Biochemist: The target is a fimbrial-type adhesion domain-containing protein from Enterobacterales.

Its sequence is: MKKTITLLGFLFVWTFGFLSPSAVNAAENLIMRGSLVDAPCVIRPGDELIKLDFGEVIDKYLYRFSRTPSRPLLIHLEDCDVSVVKEVEITFQGIENTALPGLLRLDAGSIASGVAIGIEGLDGSTISINKPAPVRALQTGNMVLAFQAYMQGEPDAILNRRIGHGQFTATTTFILNYL

The starting minibinder is: MDLLYRTYDEDLGKNVEFRMLEIIDEGDTYRVKAKVKDGDEEYYVTTELTEEEILNPDNVEFKALEREKV

The predicted pose of the binder on its target:
């Protein structure tokens, strides 16, 4: 006679435990259709955020030449699919230097001062921060976007010999627009 | 200060001014089109470089696969 009551209690608890399938119906509303289709290229891991490290800058060099030699930089685009879009446009985002419009301001915590970072095409053509660079044709598979970066002394800092030497970094991110 | 690199041209046996114009990923290496200046003469070369060589062009020796006068 005690066994019958125990069986009913177990069935009630067991049935109540299986009433959680309502969460499964909510999962069907999470359709990720856009993000899987709209990614024509994969940016190589590590290239999503560019950190520029020029080491120490010799201020005597900037007083004589106003800018450093350019250093190449590459952005790798992988597994590109050109079936829908044919071109890519890059914009480098960052905080502009006030004395050198279109050039990137040094990161906070930099010891160096009176300088900014410029970006240019391989041919030396100017690329302004926060403005689109010229479009590039996409290539199926793997390709690179190639640019150069340099440091430039602020005109007043050069004139008055007030370039602050030391360690520095600068940070830029980029936006890719596919056309 | 020029924006050009000084690299060694193996065909000429001397250092020349070298400016990369185009870089195409070939997998293990890159095909690079560059403008070369040797004194008053300018010409285009196509060469094959590794990524390390592209990023440090002042230490590069190259052999032209193609050479075309400007």
């Amino acid at each position: 006679m005690k066994k019958t009551i125990t069986l009913l209690g177990f069935l009630f608890v067991w049935t109540f435990g299986f009433l959680s399938p309502s969460a499964v119906n909510a999962a069907e509303n999470l359709i990720m259709r856009g993000s899987l289709v709209d990614a024509p290229c994969v940016i190589r891991p590590g290239d999503e955020l560019i950190k520029l490290d020029f080491g120490e800058v010799i201020d005597k060099y900037l007083y004589r030449f106003s800018r450093t030699p350019s250093r190449p930089l590459l952005i790798h685009l992988e597994d590109c699919d050109v079936s829908v879009v044919k071109e890519v446009e890059i914009t480098f985002q960052g905080i502009e230097n006030t004395a050198l419009p279109g050039l990137l301001r040094l990161d906070a915590g930099s010891i160096a001062s009176g300088v900014a970072i410029g970006i240019e095409g391989l041919d030396g053509s100017t690329i302004s921060i926060n403005k689109p660079a010229p479009v590039r044709a996409l290539q199926t598979g793997n390709m690179v976007l190639a640019f150069q970066a340099y440091m430039q002394g602020e005109p007043d800092a050069i004139l008055n010999r007030r370039i602050g030497h030391g360690q520095f970094t600068a940070t830029t991110t980029f936006i890719l627009n596919y056309l | 200060m020029d924006l050009l690199y000084r690299t060694y041209d193996e065909d000429l046996g001397k250092n020349v001014e070298f400016r990369m114009l185009e870089i195409i990923d070939e997998g293990d290496t890159y095909r690079v089109k560059a403008k070369v200046k040797d004194g008053d003469e300018e010409y285009y070369v196509t060469t094959e470089l590794t990524e390390e060589e592209i990023l440090n062009p002042d230490n590069v020796e190259f052999k032209a696969l193609e050479r075309e006068k400007v």

Structural biologist: Structures and outcomes here are computed rather than measured, with each effect inferred by comparing predicted interfaces.

Biochemist: If the binder takes L4P and D25V, would you predict stronger or weaker binding?

Structural biologist: Stronger, in the model. On binder strand 2, D25 touches only the target's N142, whereas valine also reaches M143 and V144. A small nonpolar side chain plausibly suits that patch better than a charge. Loop position 4 makes no steady contact either way, and the neighboring L3 loses the target's R67. The substitutions share the credit, and both enter the parent sequence, the best design so far.

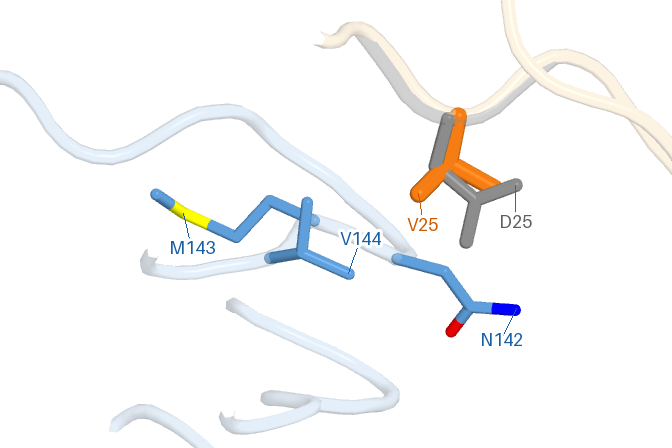
D25V beside target N142, M143 and V144, with the old side chain gray, the new one orange and target residues blue. Only one of the repeated predictions is pictured each time, with dashes for its possible hydrogen bonds; the text goes by what most predictions agree on, which may be fewer bonds.

Biochemist: What happens to predicted binding with M20L and P57Y?

Structural biologist: It likely goes down, so neither is kept. Strand 2 position 20 holds the target's P72 and adds L122, while loop position 57 still touches P72. Binder L3 picks up target Y61, but binder Y5 loses P72 and its hydrogen bond to Q148. The bulky tyrosine may crowd the area around P72, though either substitution could be responsible.

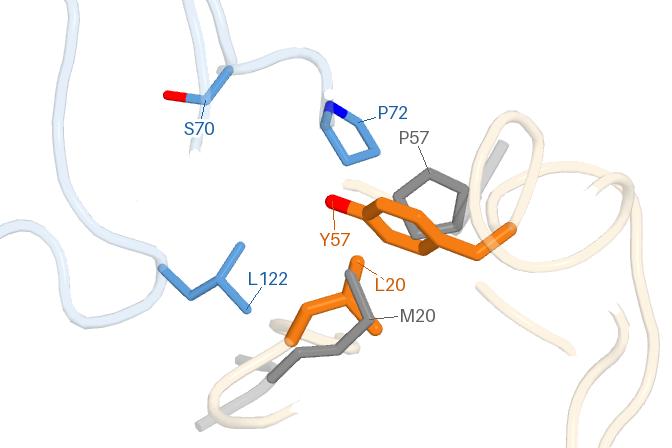
M20L and P57Y with target S70, P72 and L122.

Biochemist: Would N15D be expected to mature affinity?

Structural biologist: No, predicted affinity stays about flat. Neither side chain at this strand 2 position has a steady target contact, so the new charge has no evident partner. The parent keeps N15.

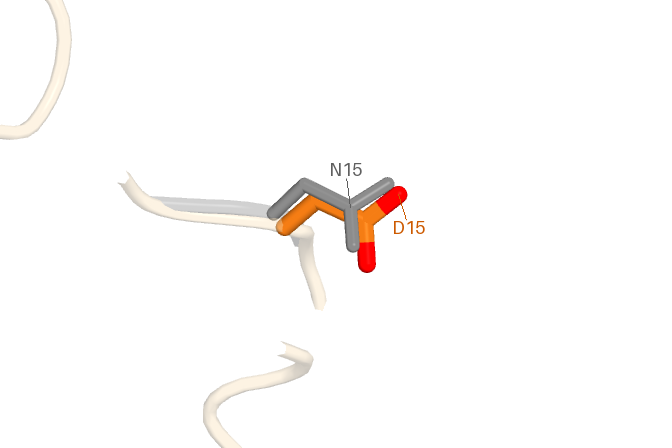
N15D, with no target residue close enough to draw.

Biochemist: How does modelled binding shift, if at all, with I24E?

Structural biologist: It hardly shifts, and I24 stays. Isoleucine and glutamate on strand 2 both only graze the target's Q139, which probably explains why such different chemistry matters so little.

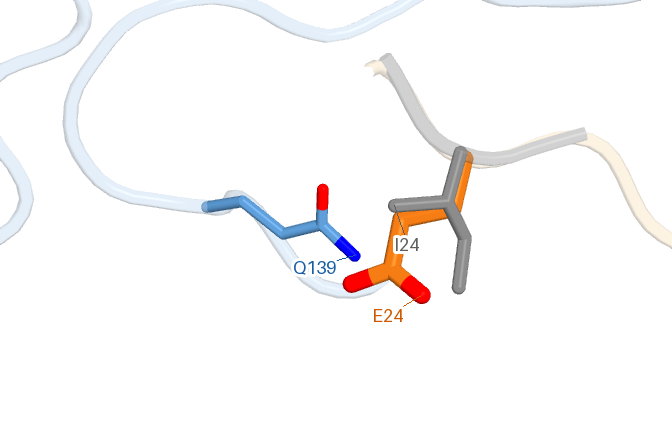
I24E near target Q139.

Biochemist: Would you call the L21V and V25M variant stronger or weaker?

Structural biologist: Weaker, by prediction, so the parent stands. Strand 2 position 21 just brushes the target's L122 before and after, and methionine at 25 meets the same N142, M143 and V144 as valine. The contacts don't explain the loss, and neither substitution can be singled out.

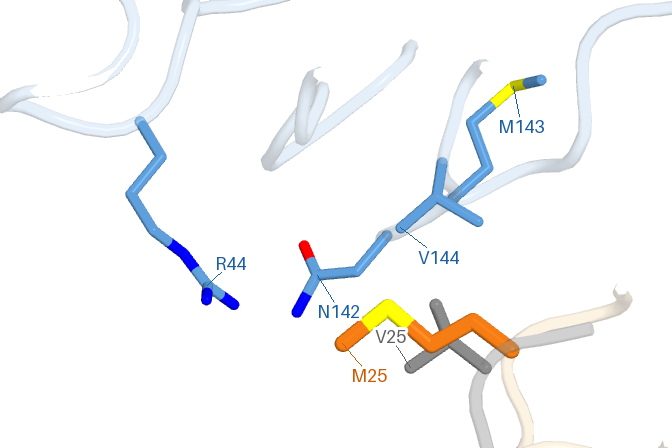
V25M with target R44, N142, M143 and V144.

Biochemist: What does the model make of R19P with V25H?

Structural biologist: Binding likely drops sharply, and both are discarded. On strand 2, R19 lies against the target's L122 and D123 and hydrogen-bonds to the L122 backbone. Proline loses all of that and, lacking a backbone NH, may disturb the strand. Histidine at 25 retains N142 and M143 but loses V144. Binder I23 also trades V144 for A146, M20 leaves P72, and Y5 loses its bond to Q148.

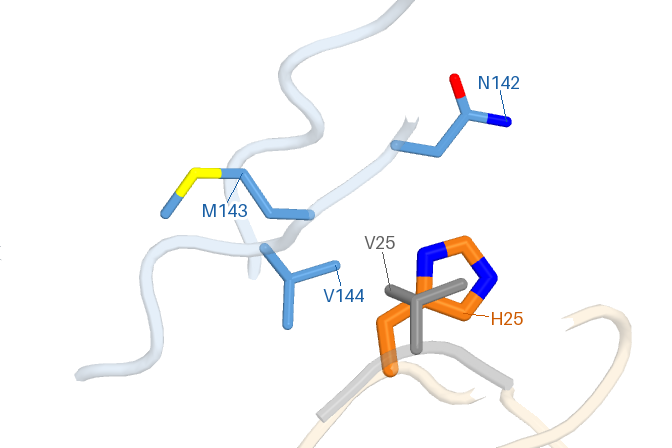
V25H with target N142, M143 and V144.

Biochemist: Would Y5R with I54K count as affinity-maturing in the model?

Structural biologist: No, they erode predicted affinity severely and are dropped. In the parent, Y5 on strand 1 rests on the target's P72 and hydrogen-bonds to Q148 and the S70 backbone, while I54 on the helix sits against L74. The variant cannot be placed reliably, so its contacts are unknown. Putting charges against nonpolar P72 and L74 is a plausible cause.

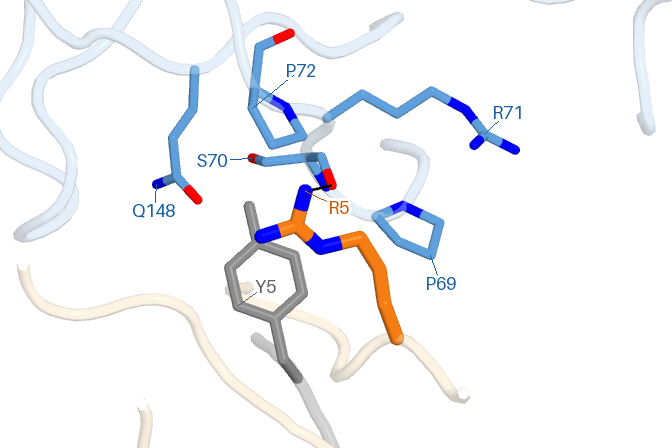
Y5R with target P69, S70, R71, P72 and Q148.

Biochemist: Can you tell me whether E51Q moves predicted binding?

Structural biologist: It stays about level, so E51 remains. This helix glutamate forms a salt bridge with the target's R44, touches L74 and hydrogen-bonds to H76. Glutamine gives up the L74 contact but hydrogen-bonds to both R44 and H76, and binder Y30 settles against H76. The charge itself appears dispensable when a similar polar group replaces it.

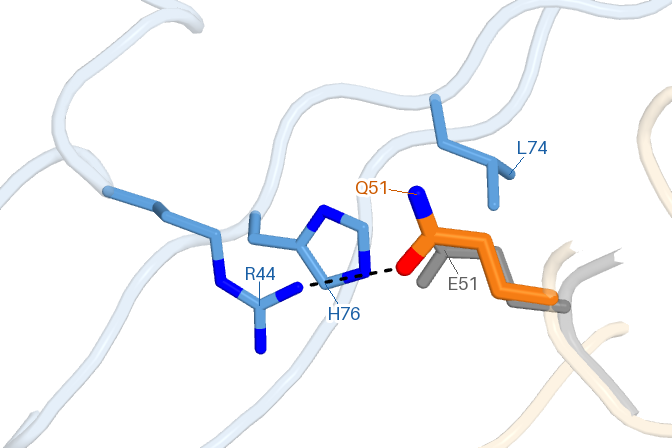
E51Q with target R44, L74 and H76.

Biochemist: With Y44E in the binder, do you expect stronger or weaker binding?

Structural biologist: Stronger, as computed, and it joins the parent sequence. Neither residue at this strand 4 position touches the target steadily. Binder L55, on the helix, gains a contact with target L73, so the effect may be indirect, but the contacts don't show how it arises.

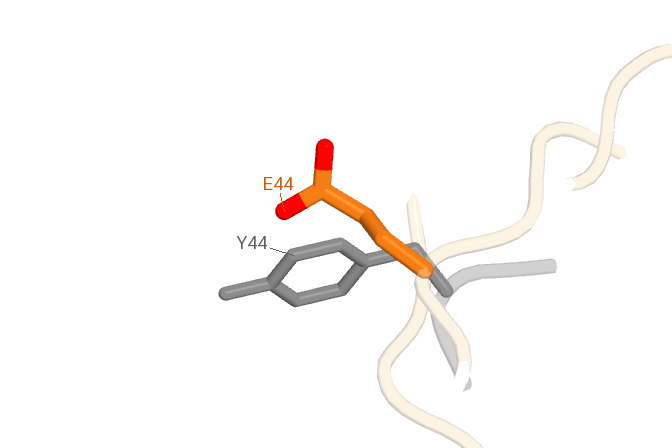
Y44E, with no target residue close enough to draw.

Biochemist: What happens in the model with V25M and E51Y?

Structural biologist: Binding likely falls a long way, and neither carries forward. Methionine keeps the target's N142 and V144 but exchanges M143 for H76. Tyrosine at 51 touches L74 and H76 without the bond to H76 or the salt bridge to R44. Among other changes, binder Y5 loses Q148, I23 trades V144 for A146, and L55 leaves L73. Two larger side chains may be competing for room around H76.

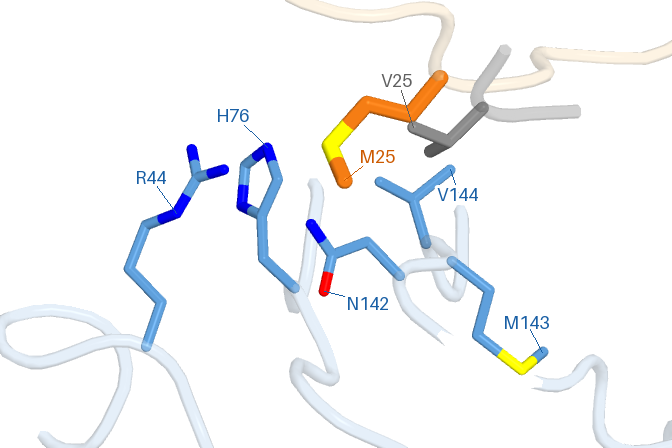
V25M with target R44, H76, N142, M143 and V144.

Biochemist: Is T46Y predicted to mature affinity?

Structural biologist: No, modelled affinity is essentially unchanged, and T46 stays. This strand 4 position has no steady target contact with either residue, so the ring seems to have nothing to engage.

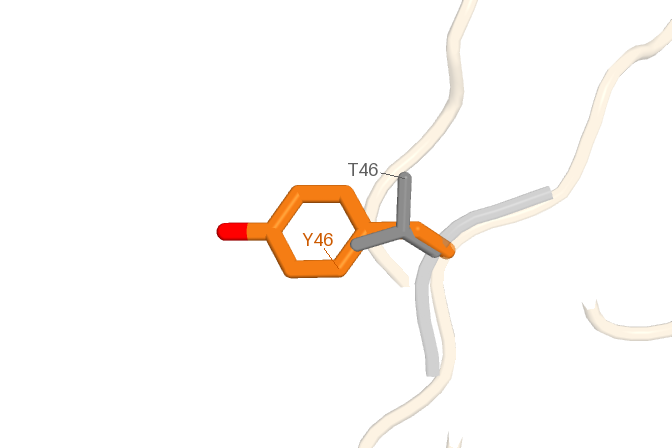
T46Y, with no target residue close enough to draw.

Biochemist: Which way, if any, does Y5F shift computed binding?

Structural biologist: Upward, and the parent sequence takes it. Tyrosine touches the target's P72 and hydrogen-bonds to Q148. Phenylalanine cannot make that bond, yet its ring nestles against S70, P72 and Q148. I infer that the ring's fit matters more than the hydroxyl, which may not repay the cost of shedding water.

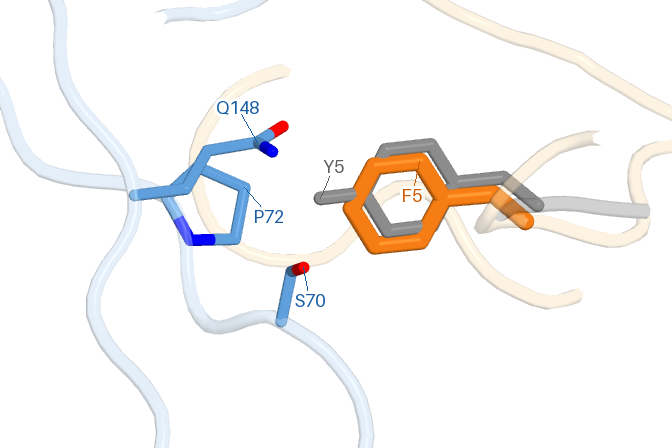
Y5F with target S70, P72 and Q148.

Biochemist: If R19H and V25Y are made, is the predicted binder stronger or weaker?

Structural biologist: Much weaker in the prediction, so the parent is unchanged. Histidine at 19 loses arginine's contact with the target's D123. Tyrosine at 25 keeps valine's partners, reaches H76 and hydrogen-bonds to R44, but the binder moves: F5 loses target Q148, M20 loses L122, and E51 loses L74. Local gains may come at the expense of the overall fit.

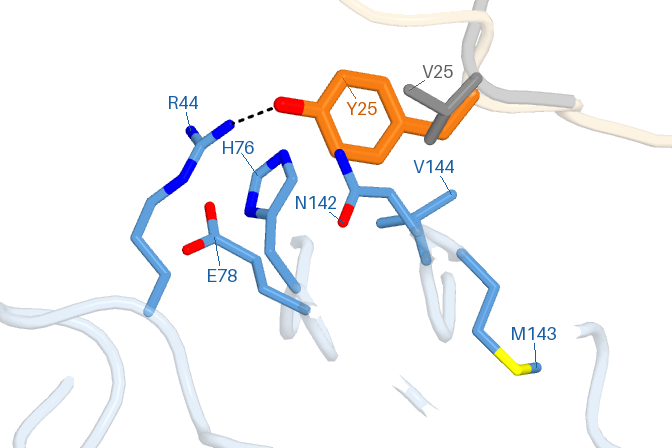
V25Y with target R44, H76, E78, N142, M143 and V144.

Biochemist: What happens to modelled binding with R19Y alone?

Structural biologist: It likely goes down, and R19 stays. Tyrosine makes no steady contact where arginine meets the target's D123. Binder L3 gains P69 and L55 gains P72, but F5 loses Q148 and M20 loses L122. This step isolates position 19, suggesting that a long, positive side chain suits the acidic D123 loop, consistent with the proline and histidine variants.

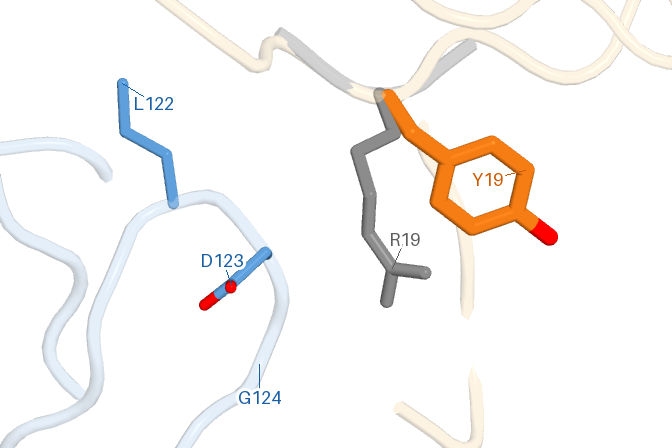
R19Y with target L122, D123 and G124.

Biochemist: Would you expect V25W with L55F to mature affinity?

Structural biologist: No, predicted affinity erodes heavily, and both are set aside. Tryptophan extends beyond valine's patch to the target's R44, H76 and E78. Phenylalanine at 55 keeps L74 but swaps L73 for P72. The binder repositions, with F5, R19 and M20 losing Q148, D123 and L122 respectively. Its N-terminus gains contacts, but its D2 approaches the target's like-charged E120. The added bulk may prevent the original seating.

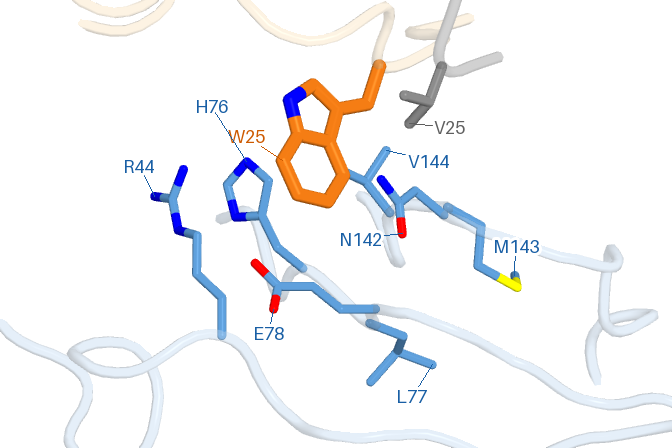
V25W with target R44, H76, L77, E78, N142, M143 and V144.

Biochemist: How does predicted binding respond to Y30Q with E51I?

Structural biologist: It shifts far downward, so the parent holds. Y30, on strand 3, and E51 both hydrogen-bond to the target's H76, and E51 also engages R44 and L74. The model finds no dependable placement for the variant. Altering both partners of H76 may remove an anchor, though their contributions can't be separated.

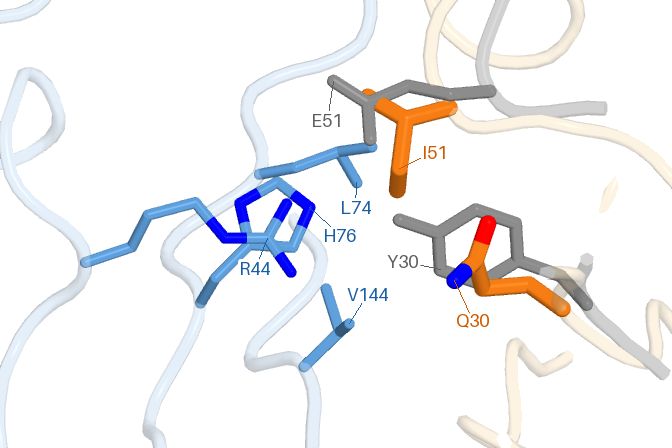
E51I and Y30Q with target R44, L74, H76 and V144.

Biochemist: Would F5Y with E51L give a stronger or weaker binder in the model?

Structural biologist: Weaker, by prediction, and neither is kept. Tyrosine stays on the target's P72 and hydrogen-bonds to Q148 and the S70 backbone. Leucine touches L74 and H76 but loses glutamate's polar bonds to R44 and H76. Binder M20 loses L122 and L55 loses L73, while L3 and Y30 gain contacts. Undoing Y5F could account for the decline, so leucine's share is uncertain.

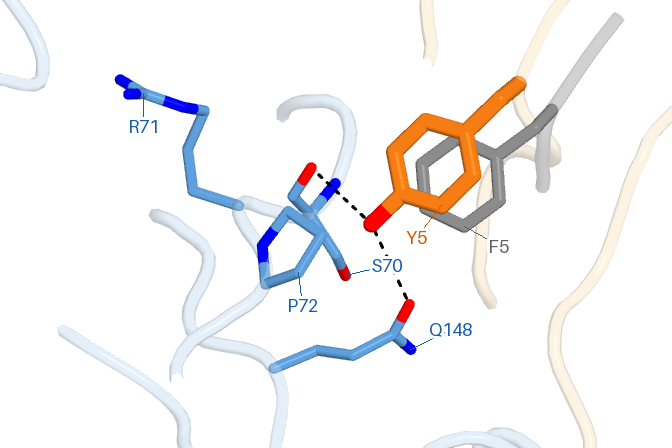
F5Y with target S70, R71, P72 and Q148.

Biochemist: Which design comes out best overall?

Structural biologist: The one carrying L4P, Y5F, D25V and Y44E. It is predicted to bind far better than the start, with a confidently modelled interface.

Its sequence is: MDLPFRTYDEDLGKNVEFRMLEIIVEGDTYRVKAKVKDGDEEYEVTTELTEEEILNPDNVEFKALEREKV

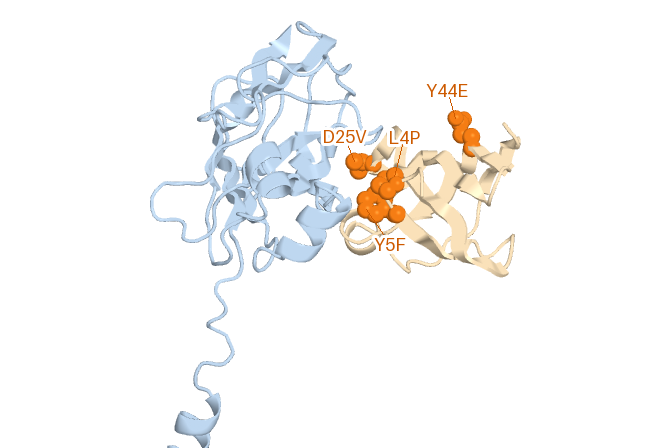
The final complex, with the target pale blue, the binder pale orange and side chains that differ from the start as orange spheres.

Biochemist: What does this target want from a binder?

Structural biologist: The predictions favor nonpolar side chains of modest size across its exposed strands. Binder F5, M20 and P57 surround target P72, with phenylalanine preferred to tyrosine at 5. Binder I54 and L55 cover L74, I23 spans L122 and V144, and V25 fits against N142, M143 and V144.

They also favor keeping the polar partners: binder R19 beside target D123, Y30 bonded to H76, and glutamate or glutamine at 51 for R44 and H76. Binder P4 and E44 are worth retaining despite making no steady contact, while positions 15, 24 and 46 tolerate the substitutions tried.

The predictions argue against replacing R19. They also disfavor larger residues at 25, positive charges at 5 and 54, and hydrophobic replacements at 51, although those all come from paired substitutions. Extra contacts at one position appear to be a poor trade when the rest of the binder slips out of place.